The site on the mercuric transport protein periplasmic component poses a problem of mixed chemistry. Small nonpolar side chains lie among polar and charged ones across helix, strand and loop, so a binder must cover the greasy patches without stranding their polar neighbors.

Target sequence: MKKLFASLALAAAVAPVWAATQTVTLAVPGMTCAACPITVKKALSKVEGVSKVDVGFEKREAVVTFDDTKASVQKLTKATADAGYPSSVKQ

Starting nanobody (VHH): EVQLVESGGGLVQPGGSLTLSCAASGFTVSDALMAWYRQAPGKKRELVAFIVTSGRTRYMDSVKGRFTISRDNAKNSVYLQMNSLRAEDTAVYYCAAFIPGEPYASWGQGTLVTVSS

Predicted complex (target, then binder):
């Protein structure tokens, strides 16, 4: 095996194939209707890097799983706000 | 800089009334979802009421009919009128702003409401 192949293998081993998957809970107090969770879920699911969206209507929350190399909390809250549902990270 | 300043808390007897005020600066209250939260001793902070940009309001069940949230755009302020107060309404009350595109809500310092004989 040439050193060139070992370098490529090392780069692949460091590659963010396992890039940090983050889960965040967003407070979405404006979800006041039965259809509101559908709109919030659609808006969040369109963000590149989002892999899972669970919307809890009773708690007015959305739990979002995403690739932090492609998405961010700011992109998530912008997506819900653009859909008419301002949100924030629940702390 | 976004700032929220609550005022109007105090000691009040059961059945009494109190008006909380939240003065906002650094953003326009009509462009945000404005909310009141409260935190009783030893309990988690909980949503009490909110007003959306269109002016529509919503209340938690335990305060419906007793509390009214309102907004004065000219004063850039939000209010919580609290009537028929009960001992269980004793808490620190917080004003919160959910500003579109901001990842975190903005919070005031809180104002203490004590309902006691």
């Amino acid at each position: 095996m040439k050193k060139l192949f070992a370098s490529l293998a090392l780069a692949a081993a460091v590659a963010p194939v396992w890039a940090a998957t983050q889960t965040v809970t967003l407070a979405v107090p404006g979800m006041t209707c039965a259809a509101c969770p559908i709109t919030v879920k659609k808006a969040l699911s369109k963000v590149e890097g989002v892999s899972k969206v669970d919307v809890g209507f009773e708690k007015r929350e959305a739990v979002v799983t995403f690739d932090d190399t492609k998405a961010s909390v700011q992109k998530l809250t912008k997506a819900t706000a653009d859909a008419g549902y301002p949100s924030s990270v629940k702390q | 800089e976004v700032q929220l300043v609550e005022s109007g808390g105090g000691l009040v007897q059961p059945g009494g009334s109190l008006t909380l005020s939240c003065a906002a600066s650094g953003f326009t209250v009509s462009d945000a979802l404005m909310a009141w939260y409260r935190q009783a001793p030893g309990k988690k902070r909980e949503l009490v009421a909110f007003i959306v940009t269109s002016g529509r309001t919503r209340y938690m069940d335990s305060v419906k009919g007793r509390f009214t949230i309102s907004r004065d755009n000219a004063k850039n302020s939000v209010y919580l009128q609290m009537n028929s107060l009960r001992a269980e309404d004793t808490a620190v009350y917080y004003c919160a702003a959910f500003i579109p595109g901001e990842p975190y809500a903005s919070w005031g310092q809180g104002t203490l409401v004590t309902v006691s004989s």

Numbering is sequential along each chain, and every swap is in the binder. All structures and effects on binding are computed estimates, untested by experiment. Each candidate is made from and compared with the incumbent, the best design so far.

## Candidate 1

Q: R56 in CDR2 has no steady partner, while F98 in CDR3 rests on target A27, P29, P86, S87 and S88. What does R56F/F98L do?

A: Predicted affinity is far lower, and no reliable complex emerges. Leucine may cover the patch less fully, though either swap could be responsible.

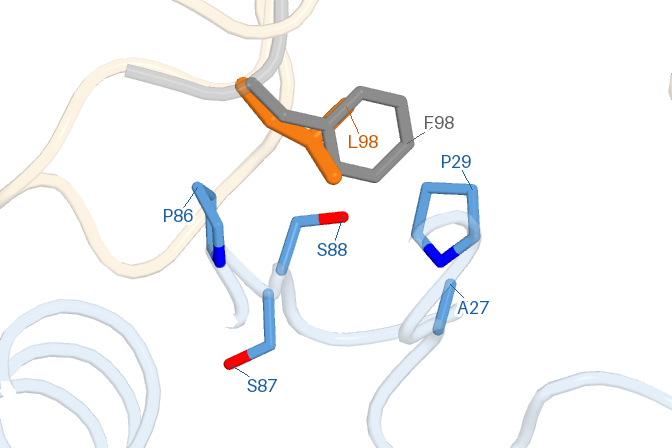
F98L beside target A27, P29 and P86–S88, with the old side chain gray, the new one orange and target residues blue. These views use one predicted model apiece and draw its polar contacts as dashes; a bond that most other predictions lack is treated as absent in the text.

## Candidate 2

Q: How does F98W fare, enlarging the ring that meets target A27, P29 and P86–S88?

A: It is a much poorer predicted binder. Its placement is uncertain, but tryptophan may be too bulky here.

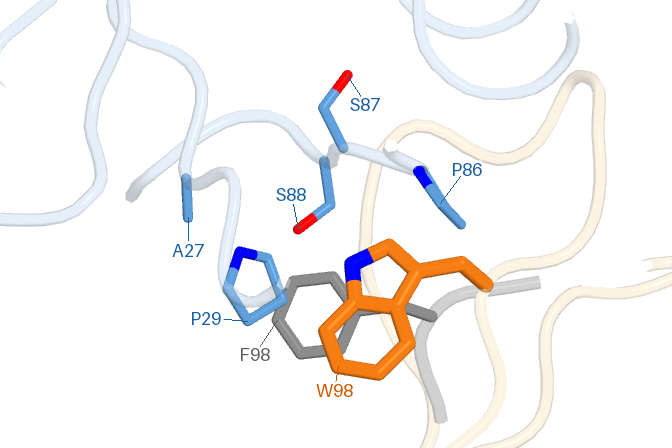
F98W with target A27, P29 and P86–S88.

## Candidate 3

Q: R56 lacks a lasting contact, and G101 in CDR3 grazes target helix residues Q74, T77, K78 and A81. What follows from R56A/G101V?

A: Predicted affinity is lower, with no dependable geometry. Valine could crowd the helix, although its effect is not isolated.

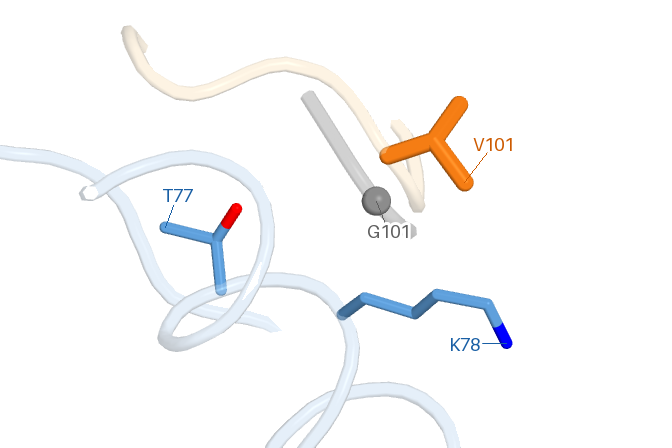
G101V near target T77 and K78.

## Candidate 4

Q: F98R puts a positive charge where the ring touches target A27, P29 and P86–S88. What happens?

A: The result is a far poorer predicted binder whose contacts are unresolved. Burying a charge against alanine and prolines is probably costly.

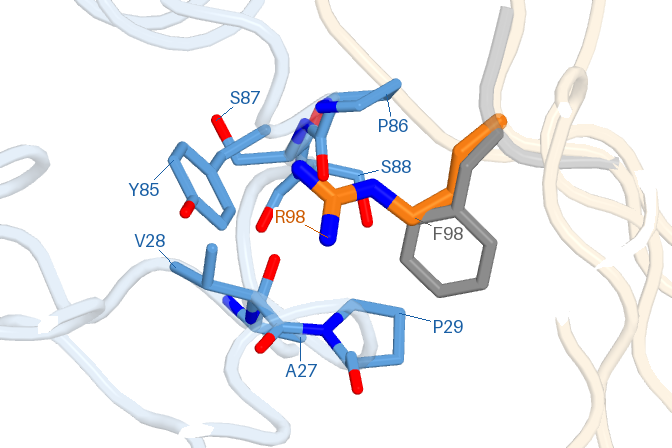
F98R overlaid on the incumbent's pose, with target A27–P29 and Y85–S88.

## Candidate 5

Q: In CDR2, F50 lies against target P29, G30 and T32, while R56 holds nothing steadily. How does F50Y/R56T compare?

A: This pair has lower predicted affinity and no settled placement. Tyrosine's hydroxyl may lack room or a partner, but R56T could also contribute.

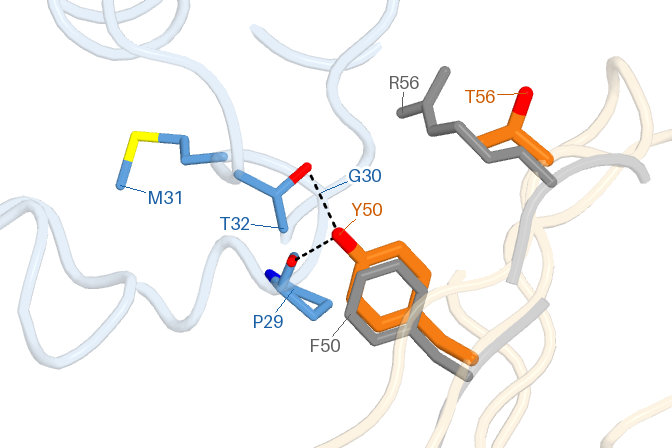
F50Y/R56T with target P29–T32.

## Candidate 6

Q: What if G101D adds an acid where glycine skims target Q74, T77, K78 and A81?

A: It makes a poorer predicted binder. No salt bridge to target K78 can be established, and the loop may need glycine's small size or flexibility.

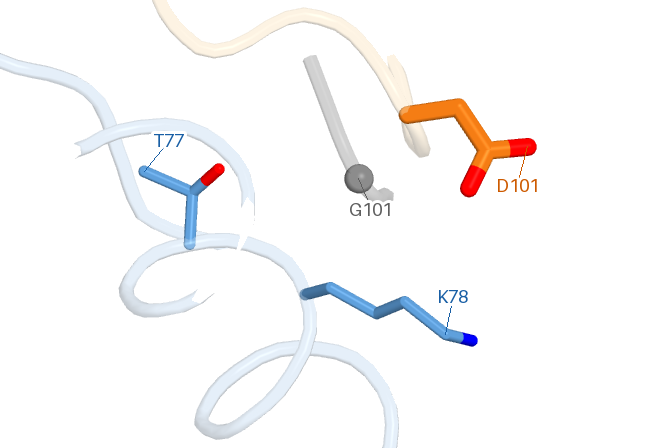
G101D near target T77 and K78.

## Candidate 7

Q: G101 brushes the target helix, and Y104, also in CDR3, leans on target V89 and Q91. What comes of G101S/Y104P?

A: Predicted affinity is much lower, and the binding arrangement is unclear. Proline removes an aromatic ring and restricts the backbone, though serine may share the blame.

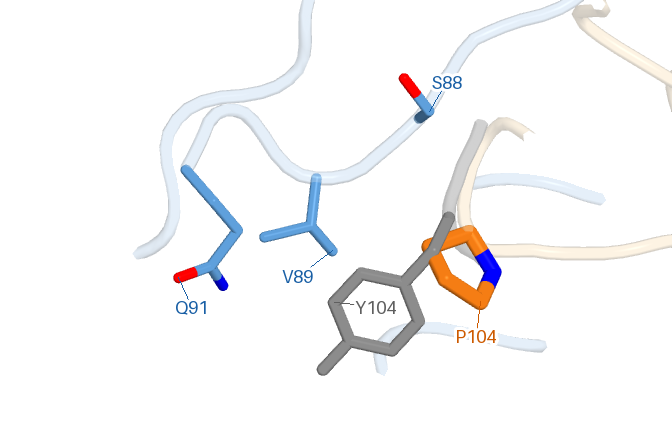
Y104P overlaid on the incumbent's pose, with target S88, V89 and Q91.

## Candidate 8

Q: R56S/R58N replaces two CDR2 arginines, the first without a regular partner and the second just reaching target T32. What is the effect?

A: This is a better predicted binder and becomes the incumbent. N58 now sits against target T32, while S56 has no steady contact. A closer fit or less positive charge near target R60 may help, but neither swap is tested alone.

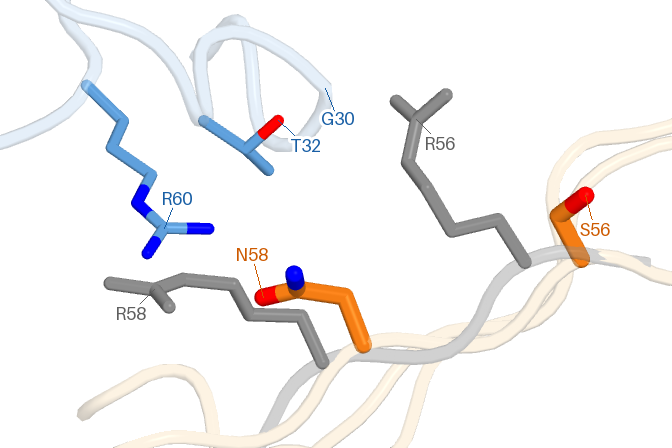
R56S/R58N with target G30, T32 and R60.

## Candidate 9

Q: With R56S/R58N carried forward, the G101 backbone hydrogen-bonds to target T77, and Y104 touches target V89. What does G101T/Y104P do?

A: It gives far lower predicted affinity and no trustworthy structure. Together, a branched residue and a proline may distort CDR3.

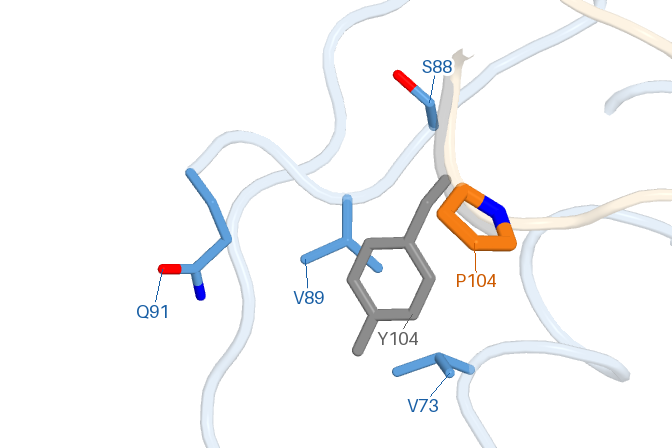
Y104P overlaid on the incumbent's pose, with target V73, S88, V89 and Q91.

## Candidate 10

Q: P103 in CDR3 nestles against target V73 and Q74, and its backbone hydrogen-bonds to that of target V89. How does P103L fare?

A: The candidate is a much poorer predicted binder, with uncertain contacts. Proline's ring may hold the loop in shape for that backbone pairing.

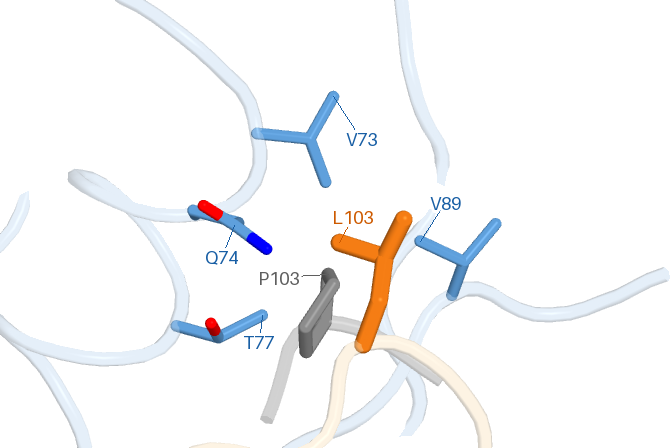
P103L with target V73, Q74, T77 and V89.

## Candidate 11

Q: What about P103Y, an aromatic in place of the proline that meets target V73, Q74 and V89?

A: Predicted affinity is far lower. The complex is poorly defined, but tyrosine plausibly adds too much bulk while loosening the backbone.

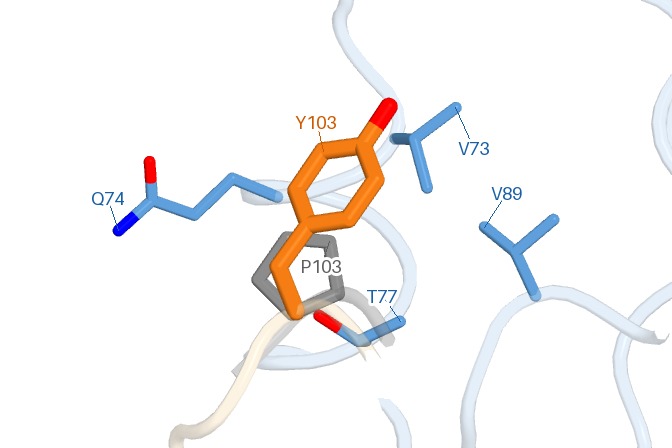
P103Y with target V73, Q74, T77 and V89.

## Candidate 12

Q: F50 covers target P29, G30 and T32, and P103 engages target V73, Q74 and V89. What does F50H/P103H yield?

A: It yields a far poorer predicted binder that cannot be placed reliably. Polar rings may suit these largely nonpolar contacts badly, though their separate effects are unknown.

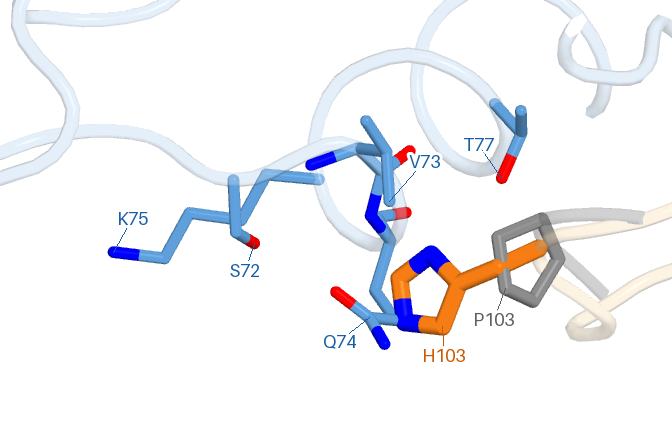
P103H overlaid on the incumbent's pose, with target S72–K75 and T77.

## Candidate 13

Q: P103N exchanges the proline beside target V73, Q74 and V89 for a small amide. How does it compare?

A: Its predicted affinity is much lower, without a clear binding mode. Since asparagine is compact, bulk alone seems unlikely to explain this position's sensitivity.

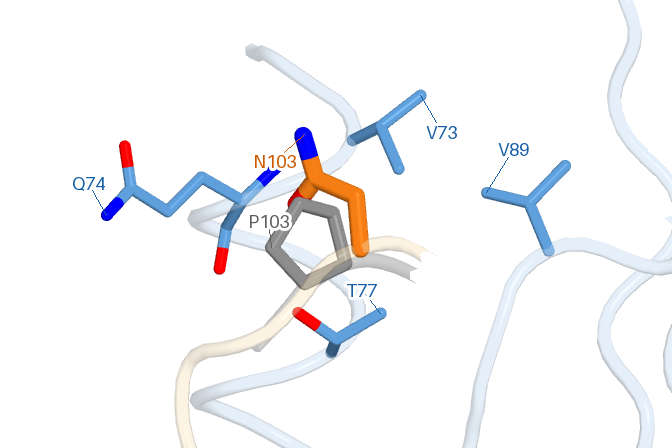
P103N with target V73, Q74, T77 and V89.

## Candidate 14

Q: F50I trades the ring on target P29, G30 and T32 for a branched aliphatic group. What results?

A: Predicted affinity is far higher, and F50I joins the incumbent. I50 keeps only the contact with target P29, while binder L33 in CDR1 gains one with target P86. The smaller side chain may let the surrounding surfaces settle together.

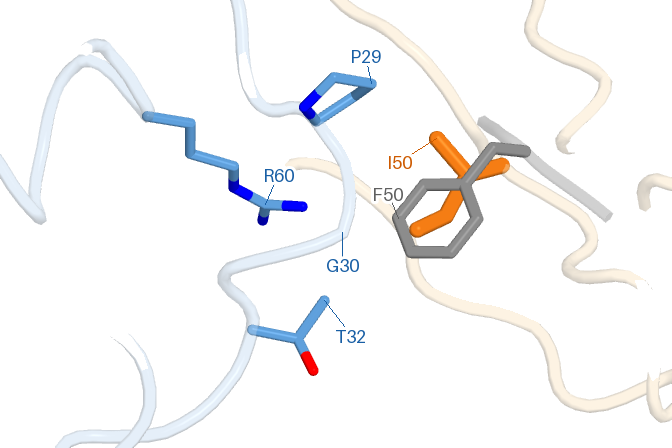
F50I with target P29, G30, T32 and R60.

## Candidate 15

Q: With I50 in place, P103 still meets target V73, Q74 and V89. What does P103L do in this setting?

A: It is a far poorer predicted binder. L103 touches all of those residues and keeps the backbone bond, but binder L33 and F98 lose target P86, and binder G101 loses its bond to target T77. Proline therefore seems to position the wider interface.

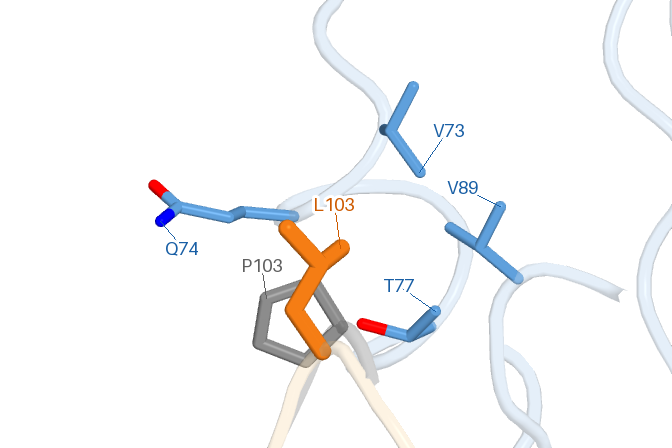
P103L beside target V73, Q74, T77 and V89.

## Candidate 16

Q: F98 still spans target A27, P29 and P86–S88. What is the effect of F98L alone?

A: Much lower predicted affinity follows, with no firm picture of the contacts. Being nonpolar is apparently insufficient here without phenylalanine's flat shape.

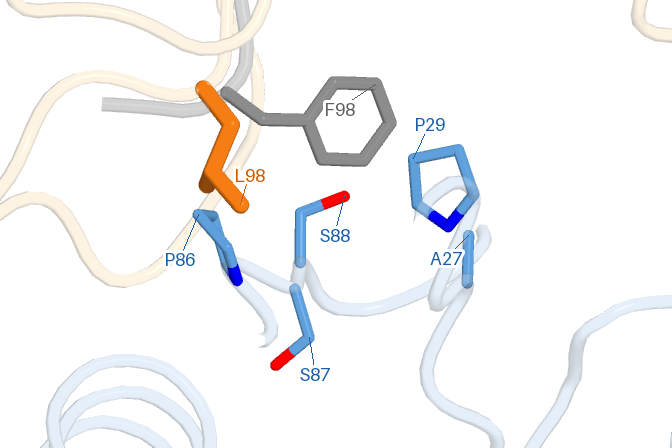
F98L overlaid on the incumbent's pose, with target A27, P29 and P86–S88.

## Candidate 17

Q: Y104 rests against target V89 and Q91. How does Y104N fare?

A: This swap makes a poorer predicted binder. N104 only grazes target S88 and V89, binder L33 loses target P86, and binder P103 loses target V73. Tyrosine's ring probably helps brace the loop.

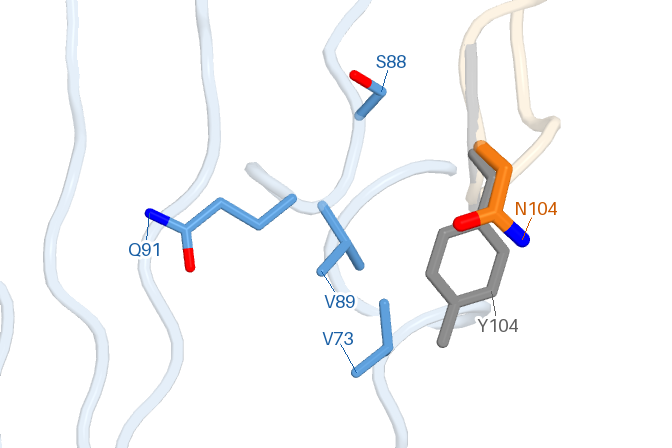
Y104N with target V73, S88, V89 and Q91.

## What the target wants

The best design carries F50I/R56S/R58N and is a far better predicted binder than the start, with a confidently modeled interface.

Final sequence: EVQLVESGGGLVQPGGSLTLSCAASGFTVSDALMAWYRQAPGKKRELVAIIVTSGSTNYMDSVKGRFTISRDNAKNSVYLQMNSLRAEDTAVYYCAAFIPGEPYASWGQGTLVTVSS

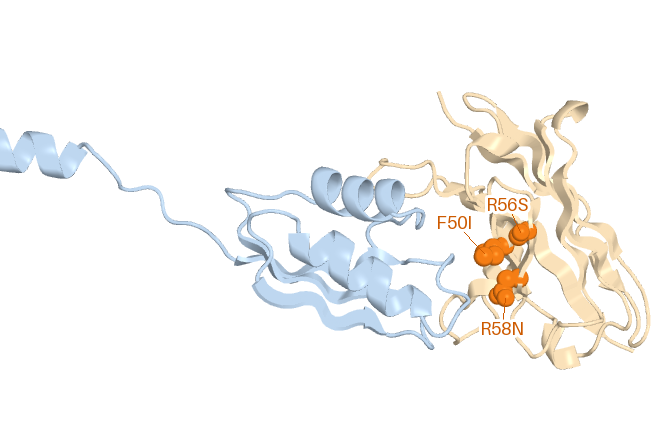
The final complex, with the target pale blue, the binder pale orange and side chains that differ from the start as orange spheres.

The predictions favor a closely fitted nonpolar surface around target P29, built from binder L33, framework L47, I50 and F98. Isoleucine is preferred to phenylalanine at 50, whereas 98 prefers phenylalanine to leucine, tryptophan or arginine.

Further along CDR3, they favor glycine at 101, proline at 103 and tyrosine at 104. The backbones of binder G101 and E102 hydrogen-bond to target T77, binder P103 pairs with the backbone of target V89, and binder Y104 covers target V89 and Q91. In CDR2, the small polar pair S56 and N58 is favored over arginines, and in the final model N58 touches target T32 and hydrogen-bonds to target R60.

The models argue against resizing or charging binder F98, adding a side chain at 101, replacing P103 or removing the aromatic ring at 104.